Changes to a minibinder against the transcriptional repressor NrdR

Sequence of the target, NrdR: MRCPACHHNGTRVLDSRPAHEGRSIRRRRECESCNHRFTTFEMIEEVPLIVVKKDGTRQEFSSDKILRGLIRACEKRPVPLETLEGIVNEVERELRGQGKNEVDSKEIGELVMERLANVDDVAYVRFASVYRQFKDINVFIQELKELMERDDR

Sequence of the starting binder: SMAEELYEEVLEFLKLIFKYLQKFGDKAFFDDDGDDEDFEKFKMAMDILDKLLEILQELRKMIRNGDSDEKELKEIRKELKEIAKEIEELFSQ

This is the structural model for those sequences.
């Protein structure tokens, strides 16, 4: 590693410790030439996940945006915030595990809707009505009727 | 029956609201609520959706159980008239 003071290529590690809750390794280094001491952090490289919208625009994946949408869909519903945070974390993990750097917004919505359908039917309908772009609204109405049959007691 | 007529009316209002809400799909997930006027219209449409879903569930239970209450049905009809005005407001801006 190049020394920041004298630009010599050669340093020794004096100390290594976990940092940032184990997400990085903090190292104290000393230049082999000028004995300047400095700190470095070793981190796992993570590339941004890019979301491709229906109109072709691209945005960086934001878990906070998805969470805000879920909170909105669950307004006045008996769904704990922890449950919604869990959904977002599961969706992000699944998307990043595909090994792609880009995902369609449709895929994100489908993953969210799959999990919401098992949590609260009203929240699912609210979310699906905004996110799923139906070619035939009657198909969505039929889906709604089937959800209401499931909730009959 | 009146319950079945009101049920179908609720479904027609739901179609209008679902069609309106399709405009906001990508905004709901990936935008930072940047357009305040559009966000207020979205909230109004979601409020209407909530009311319609509640009424639809009530009417479905009445139809399934065969326990229709004329007083409750008249109250639902009155509420649907108010919702119809809200829908007109939403579309007229």

All structures and binding outcomes here are computational predictions, not experimental observations.

1. The first mutant, D32K/R60Y, was made from the starting design, which served as the reference (the best design so far). Binder D32, in a loop, had formed a salt bridge with target R68, while R60, in helix 3, had touched target M148 and bridged to E149 and D152. Relative to the reference, the pair made a poorer predicted binder and was dropped. K32 hardly reached R68, and Y60 lay against M148 and E149 without salt bridges. Lost charge pairing probably explained the decline.

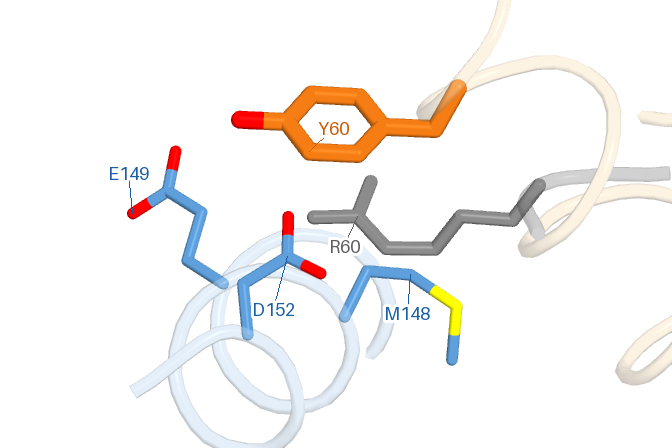
R60Y near target M148, E149 and D152, with the old side chain gray, the new one orange and target residues blue. Throughout, dashed lines are the polar contacts of just the one model drawn; the discussion ignores those that don't recur across predictions.

2. F30W/Q57F changed binder F30 in helix 2, which had grazed target K53 and K65, and Q57 in helix 3, which had touched target M148. This binder was predicted to engage the target about as tightly as the reference, which stayed. W30 reached target I66, I108 and F127 and hydrogen-bonded to Y131, while F57 met D121, M148 and R153. Binder R60 and R64 lost their bridges to target D152, perhaps offsetting the added packing.

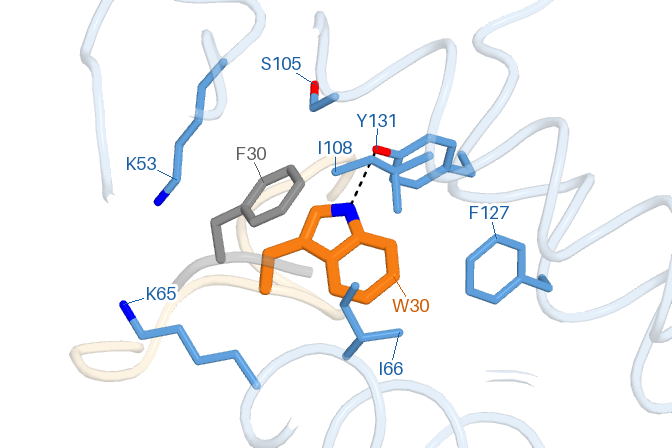
F30W among target K53, K65, I66, I108, F127 and Y131.

3. K15R/D26I replaced binder K15 in helix 1, which had touched target I137 and I141 and hydrogen-bonded to N138, and D26 in helix 2, which had touched target K53. Predicted recognition was about equal to that of the reference, and neither change was kept. R15 reproduced the lysine's contacts, as a similar long, positive side chain might. I26 found target F127 and Y131, and the loop's salt bridges rearranged, with no evident net benefit.

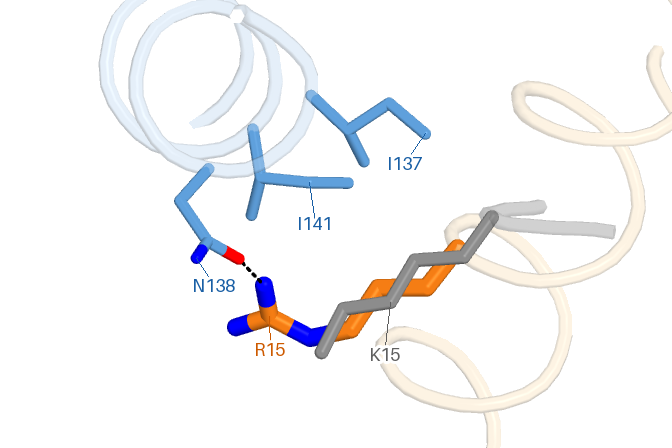
K15R beside target I137, N138 and I141.

4. D50E/R60K conserved two charges in binder helix 3, where D50 had paired with target R126 and R60 with target E149 and D152. Predicted binding was diminished, and the mutant was discarded. E50 still bridged to R126, but K60 touched M148 and E149 without a salt bridge. Charge alone seemed insufficient, possibly because lysine lacks arginine's reach and broad hydrogen-bonding tip.

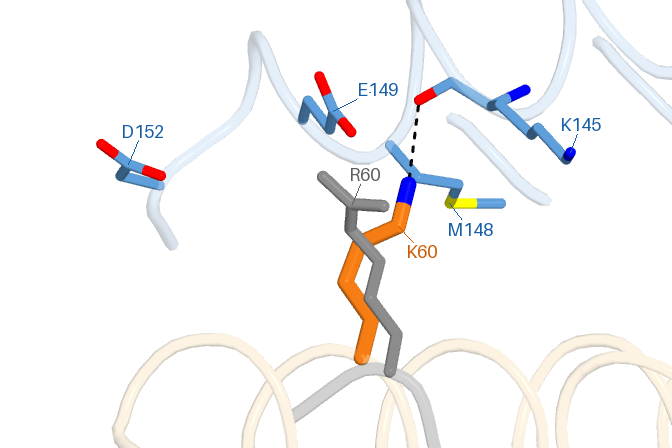
R60K near target K145, M148, E149 and D152.

5. F18I/Q22N altered binder helix 1. F18 had contacted target V125, S129, I137, F140, I141 and L144, whereas Q22 had only brushed the stretch from S129 to I137. The pair made a better predicted binder than the reference and was carried forward. I18 nestled against target S129, F134, I137 and F140. N22 touched F134 and hydrogen-bonded to the target backbone at S129, V130 and R132. The shorter amide probably suited the exposed backbone where a target helix gives way to a loop, although the smaller I18 may also have helped.

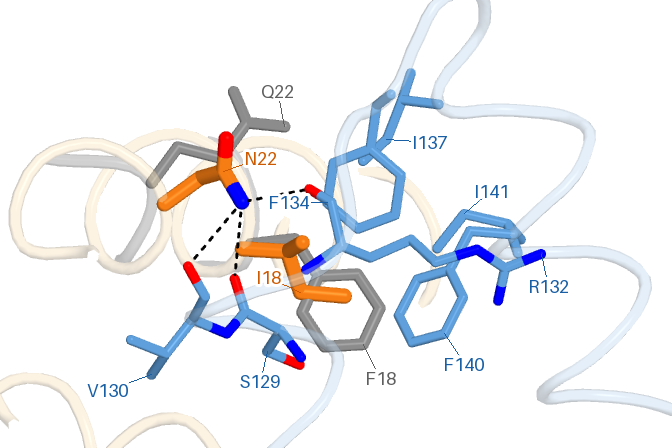
F18I and Q22N with target S129, V130, R132, F134, I137 and F140.

6. N22E/F30A replaced that backbone-binding asparagine along with binder F30, which now rested on target I66 and Y131. This binder was expected to engage the target far less tightly than the reference and was rejected. E22 found target K54, Q133 and F134 but lost the asparagine's hydrogen bonds, and A30 scarcely reached K65. Removing a polar anchor and a hydrophobic contact together plausibly accounted for the large drop.

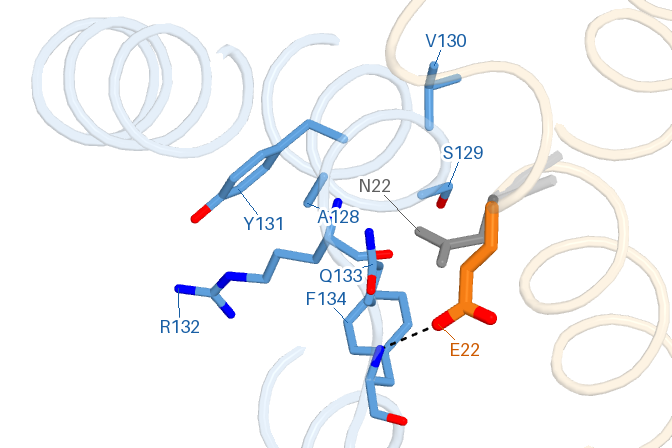
N22E beside the target stretch from A128 to F134.

7. L14I/D50E changed binder L14 in helix 1, which had lightly touched target I141 and L144, and D50, the partner of target R126. Predicted recognition was far poorer than in the reference, which was retained. The binder could not be placed reliably on the target, so no contacts explained the result. D50E had now appeared in two losing mutants, though never alone.

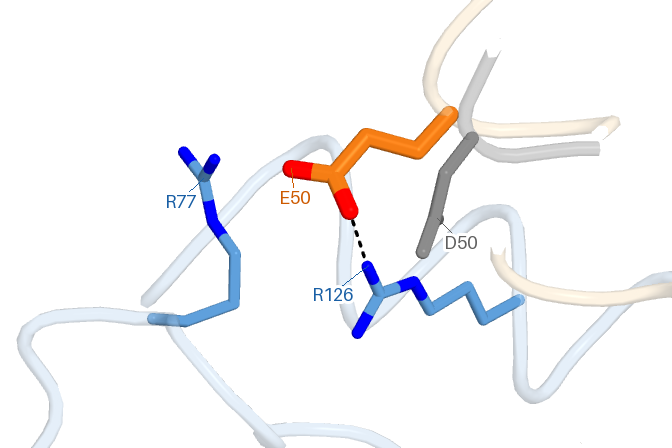
D50E with target R77 and R126.

8. N22S/F30W again changed binder N22, bonded to the target backbone, and F30, lying against target I66 and Y131. Modelled binding was diminished, and the reference stood. S22 kept only the backbone-to-backbone bond with target S129. W30 added target S105 and I108, while binder D26 lost its bond to target K54. The larger ring apparently could not compensate for the missing hydrogen bonds.

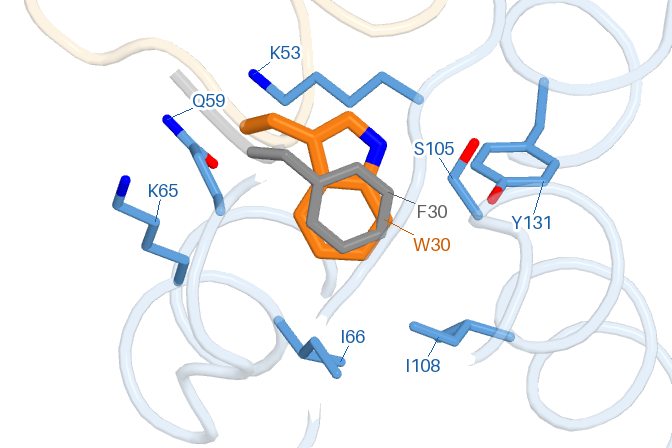
F30W among target K53, Q59, K65, I66, S105, I108 and Y131.

9. L21Y/N22W put aromatic rings at binder L21, which had touched target S129 and V130, and at its backbone-binding neighbor N22. The pair made a roughly equivalent predicted binder to the reference and was not adopted. Y21 added target R126, and W22 lay against Q133, F134 and I137 while bonding to the S129 backbone. New packing may have balanced the loss of the asparagine's other bonds.

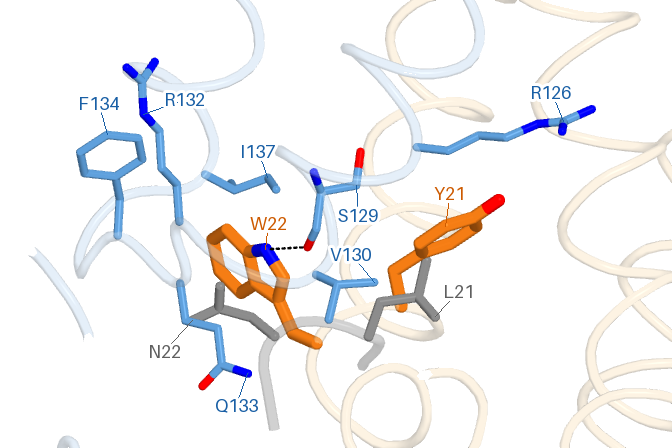
L21Y and N22W with target R126, S129, V130, Q133, F134 and I137.

10. K19E/N22Y reversed the charge of binder K19 in helix 1, which had leaned on target I137, and again replaced the backbone-binding N22. This binder was predicted to engage the target far less tightly than the reference and was set aside. E19 nearly lost I137, and Y22 met target R132 and Q133 without bonding to the S129 backbone. Binder I18 also lost target F134, suggesting that helix 1 was less well seated.

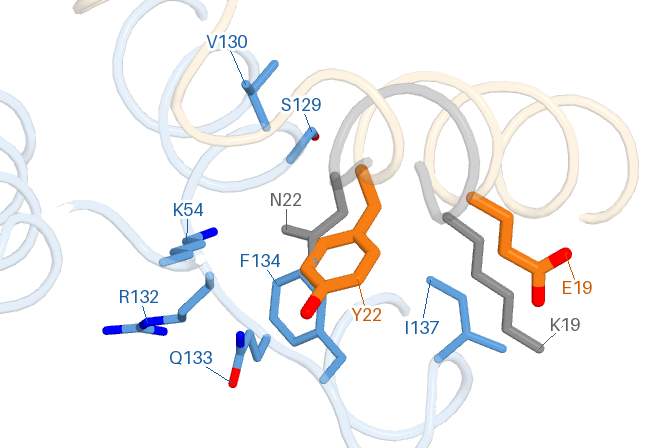
K19E and N22Y near target S129, R132, Q133, F134 and I137.

11. Y7W/L14V changed binder helix 1, where Y7 had touched target K145 and L14 had grazed I141 and L144. Computed recognition was poorer than in the reference, so both changes were dropped. W7 lay against target M148 instead of K145, V14 remained marginal, and binder K43 gained a salt bridge to target E75. These contacts offered no clear reason for the decline.

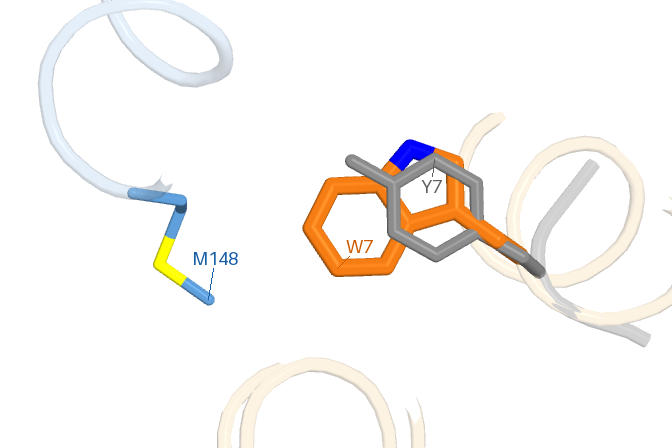
Y7W beside target M148, with the old binder laid onto the new pose.

12. N22A/D26T removed the backbone-binding amide of binder N22 and the acid of D26, which had touched target K53 and hydrogen-bonded to S105 and the K54 backbone. Predicted binding was diminished, leaving the reference in place. A22 only skimmed target S129 and F134, and T26 hardly reached V130. The loss of hydrogen bonds at both positions was the likely cost.

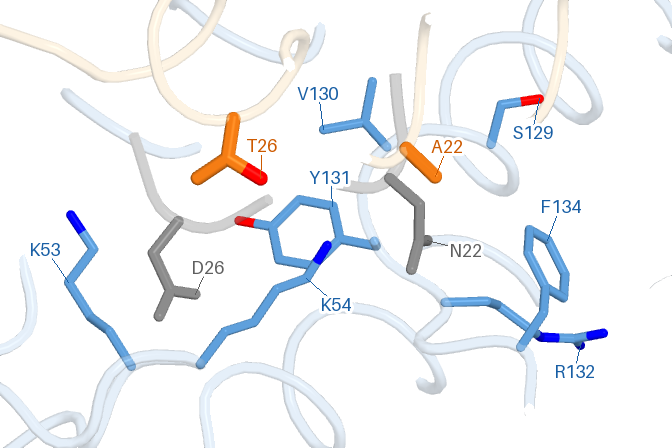
N22A and D26T with target K53, K54, S129, V130, R132 and F134.

13. F29M/L56G changed binder F29 in helix 2, which had contacted target G69, F127, V130 and Y131, and L56 in helix 3, which had brushed target L144. The pair made a far better predicted binder, which became the reference. M29 fitted against target G69, A73, F127 and V130 and made a backbone hydrogen bond to R72. G56 made little contact, but binder Y7 and L14 both gained target M148. Flexible methionine, the room left by leucine, or both may have let the binder settle more favorably.

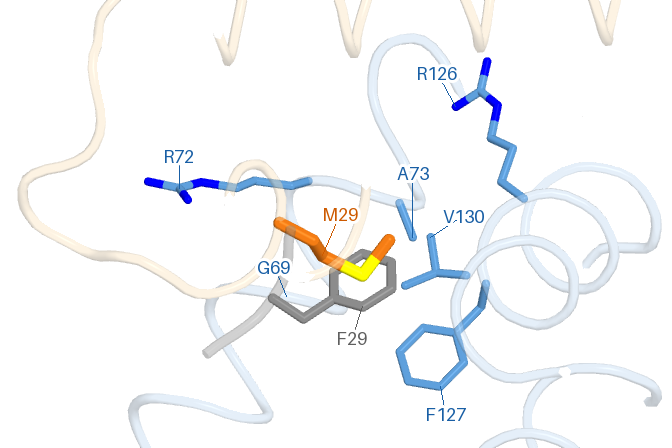
F29M among target G69, R72, A73, F127 and V130, with the old binder laid onto the new pose.

14. F30W/F39E replaced binder F30, now against target K65, G69, F127 and Y131, and F39 in helix 3, which had rested on target R72. This binder was predicted to engage the target more tightly than the reference, and both changes were kept. W30 contacted target V51, K53, Q59, K65, I66 and I108, with backbone hydrogen bonds to Q59 and K65. E39 scarcely met R72, and binder D26 regained bonds to target K54 and S105. Tryptophan plausibly filled this site well, but mutants 2 and 8 had carried it without gain, so any benefit seemed to depend on the accompanying residues.

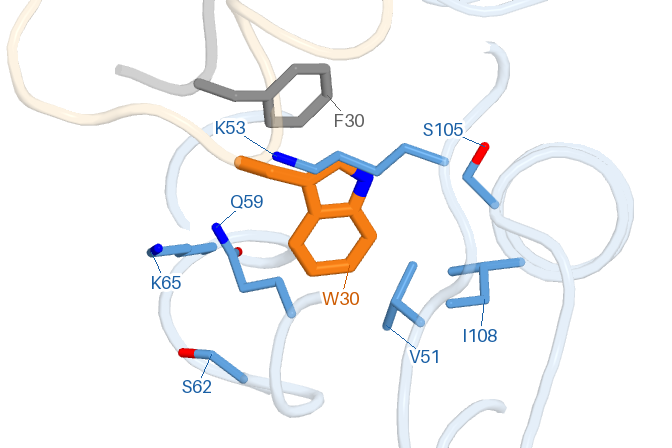
F30W among target V51, K53, Q59, K65 and I108, with the old binder laid onto the new pose.

15. D33N/Q57F changed binder loop residue D33, now without a stable partner, and Q57, which had touched target M148 and bonded to the R150 backbone. Predicted recognition was about equal to that of the reference, which stayed. N33 remained unengaged, while F57 lay against target L147, M148 and R153. Binder L14 and L53 lost M148, so the ring seemed to trade one set of contacts for another.

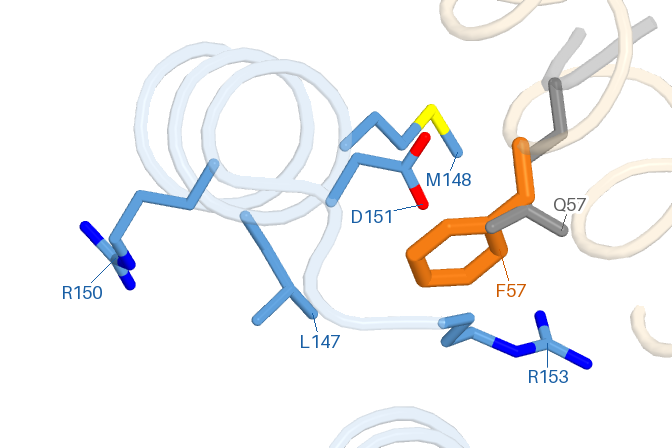
Q57F near target L147, M148, R150 and R153.

16. I18W/M29D changed binder I18, which had touched target S129, F134, I137 and F140, and M29, which now lay against target I66, F127 and Y131. Predicted binding was greatly diminished, and the mutant was rejected. The binder shifted: W18 kept I137 and F140 and bonded to the F134 backbone, while D29 turned to target K53 and S105. Binder N22 lost its backbone-to-backbone bond with target S129. Extra bulk at 18, a charge facing a hydrophobic patch at 29, or both probably forced the shift.

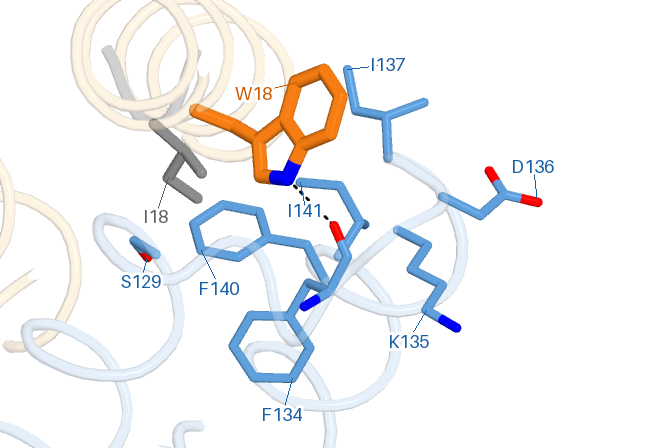
I18W beside target S129, F134, I137, F140 and I141.

The best design overall was mutant 14, carrying F18I/Q22N/F29M/F30W/F39E/L56G. It was predicted to bind far better than the starting design, with a confidently modelled interface.

Final binder sequence: SMAEELYEEVLEFLKLIIKYLNKFGDKAMWDDDGDDEDEEKFKMAMDILDKLLEIGQELRKMIRNGDSDEKELKEIRKELKEIAKEIEELFSQ

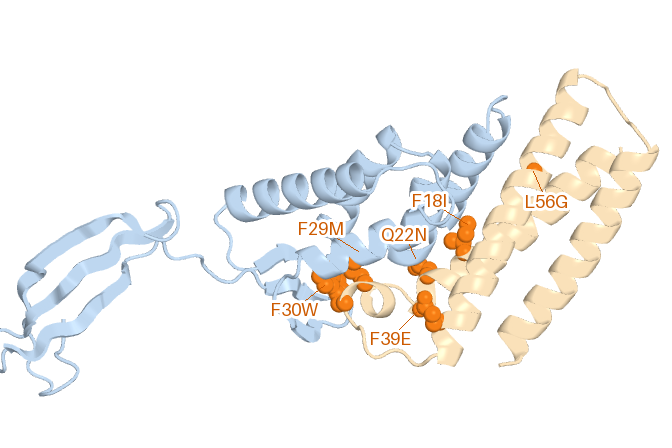
The whole final complex, with the target pale blue, the binder pale orange and side chains that differ from the start as orange spheres.

Because changes always came in pairs, preferences at single positions remain inferences. In binder helix 1, the predictions favored a medium-sized hydrophobic residue at 18, against target F134, I137 and F140, and asparagine at 22, bonding to the target backbone at S129, V130 and R132. In helix 2, they favored flexible, nonpolar methionine at 29, against target I66, F127 and Y131. Alongside it and E39, they favored tryptophan at 30, reaching target V51, I66 and I108.

Around this core, binder Y7, L14, L53 and Q57 gathered on target M148. The favored charges were complementary: binder D31, D32 and D50 paired with target K53, R68 and R126 respectively, while binder R60 and R64 met the acidic region around target E149.

The predictions disfavored mutants that replaced R60, lengthened D50, put a beta-branched residue at 14, or combined a large ring at 18 with an acid at 29. Replacing N22 was tolerated only in L21Y/N22W. Added contacts alone did not ensure better predicted binding, so a larger side chain should be weighed against the hydrogen bonds and packing it displaces.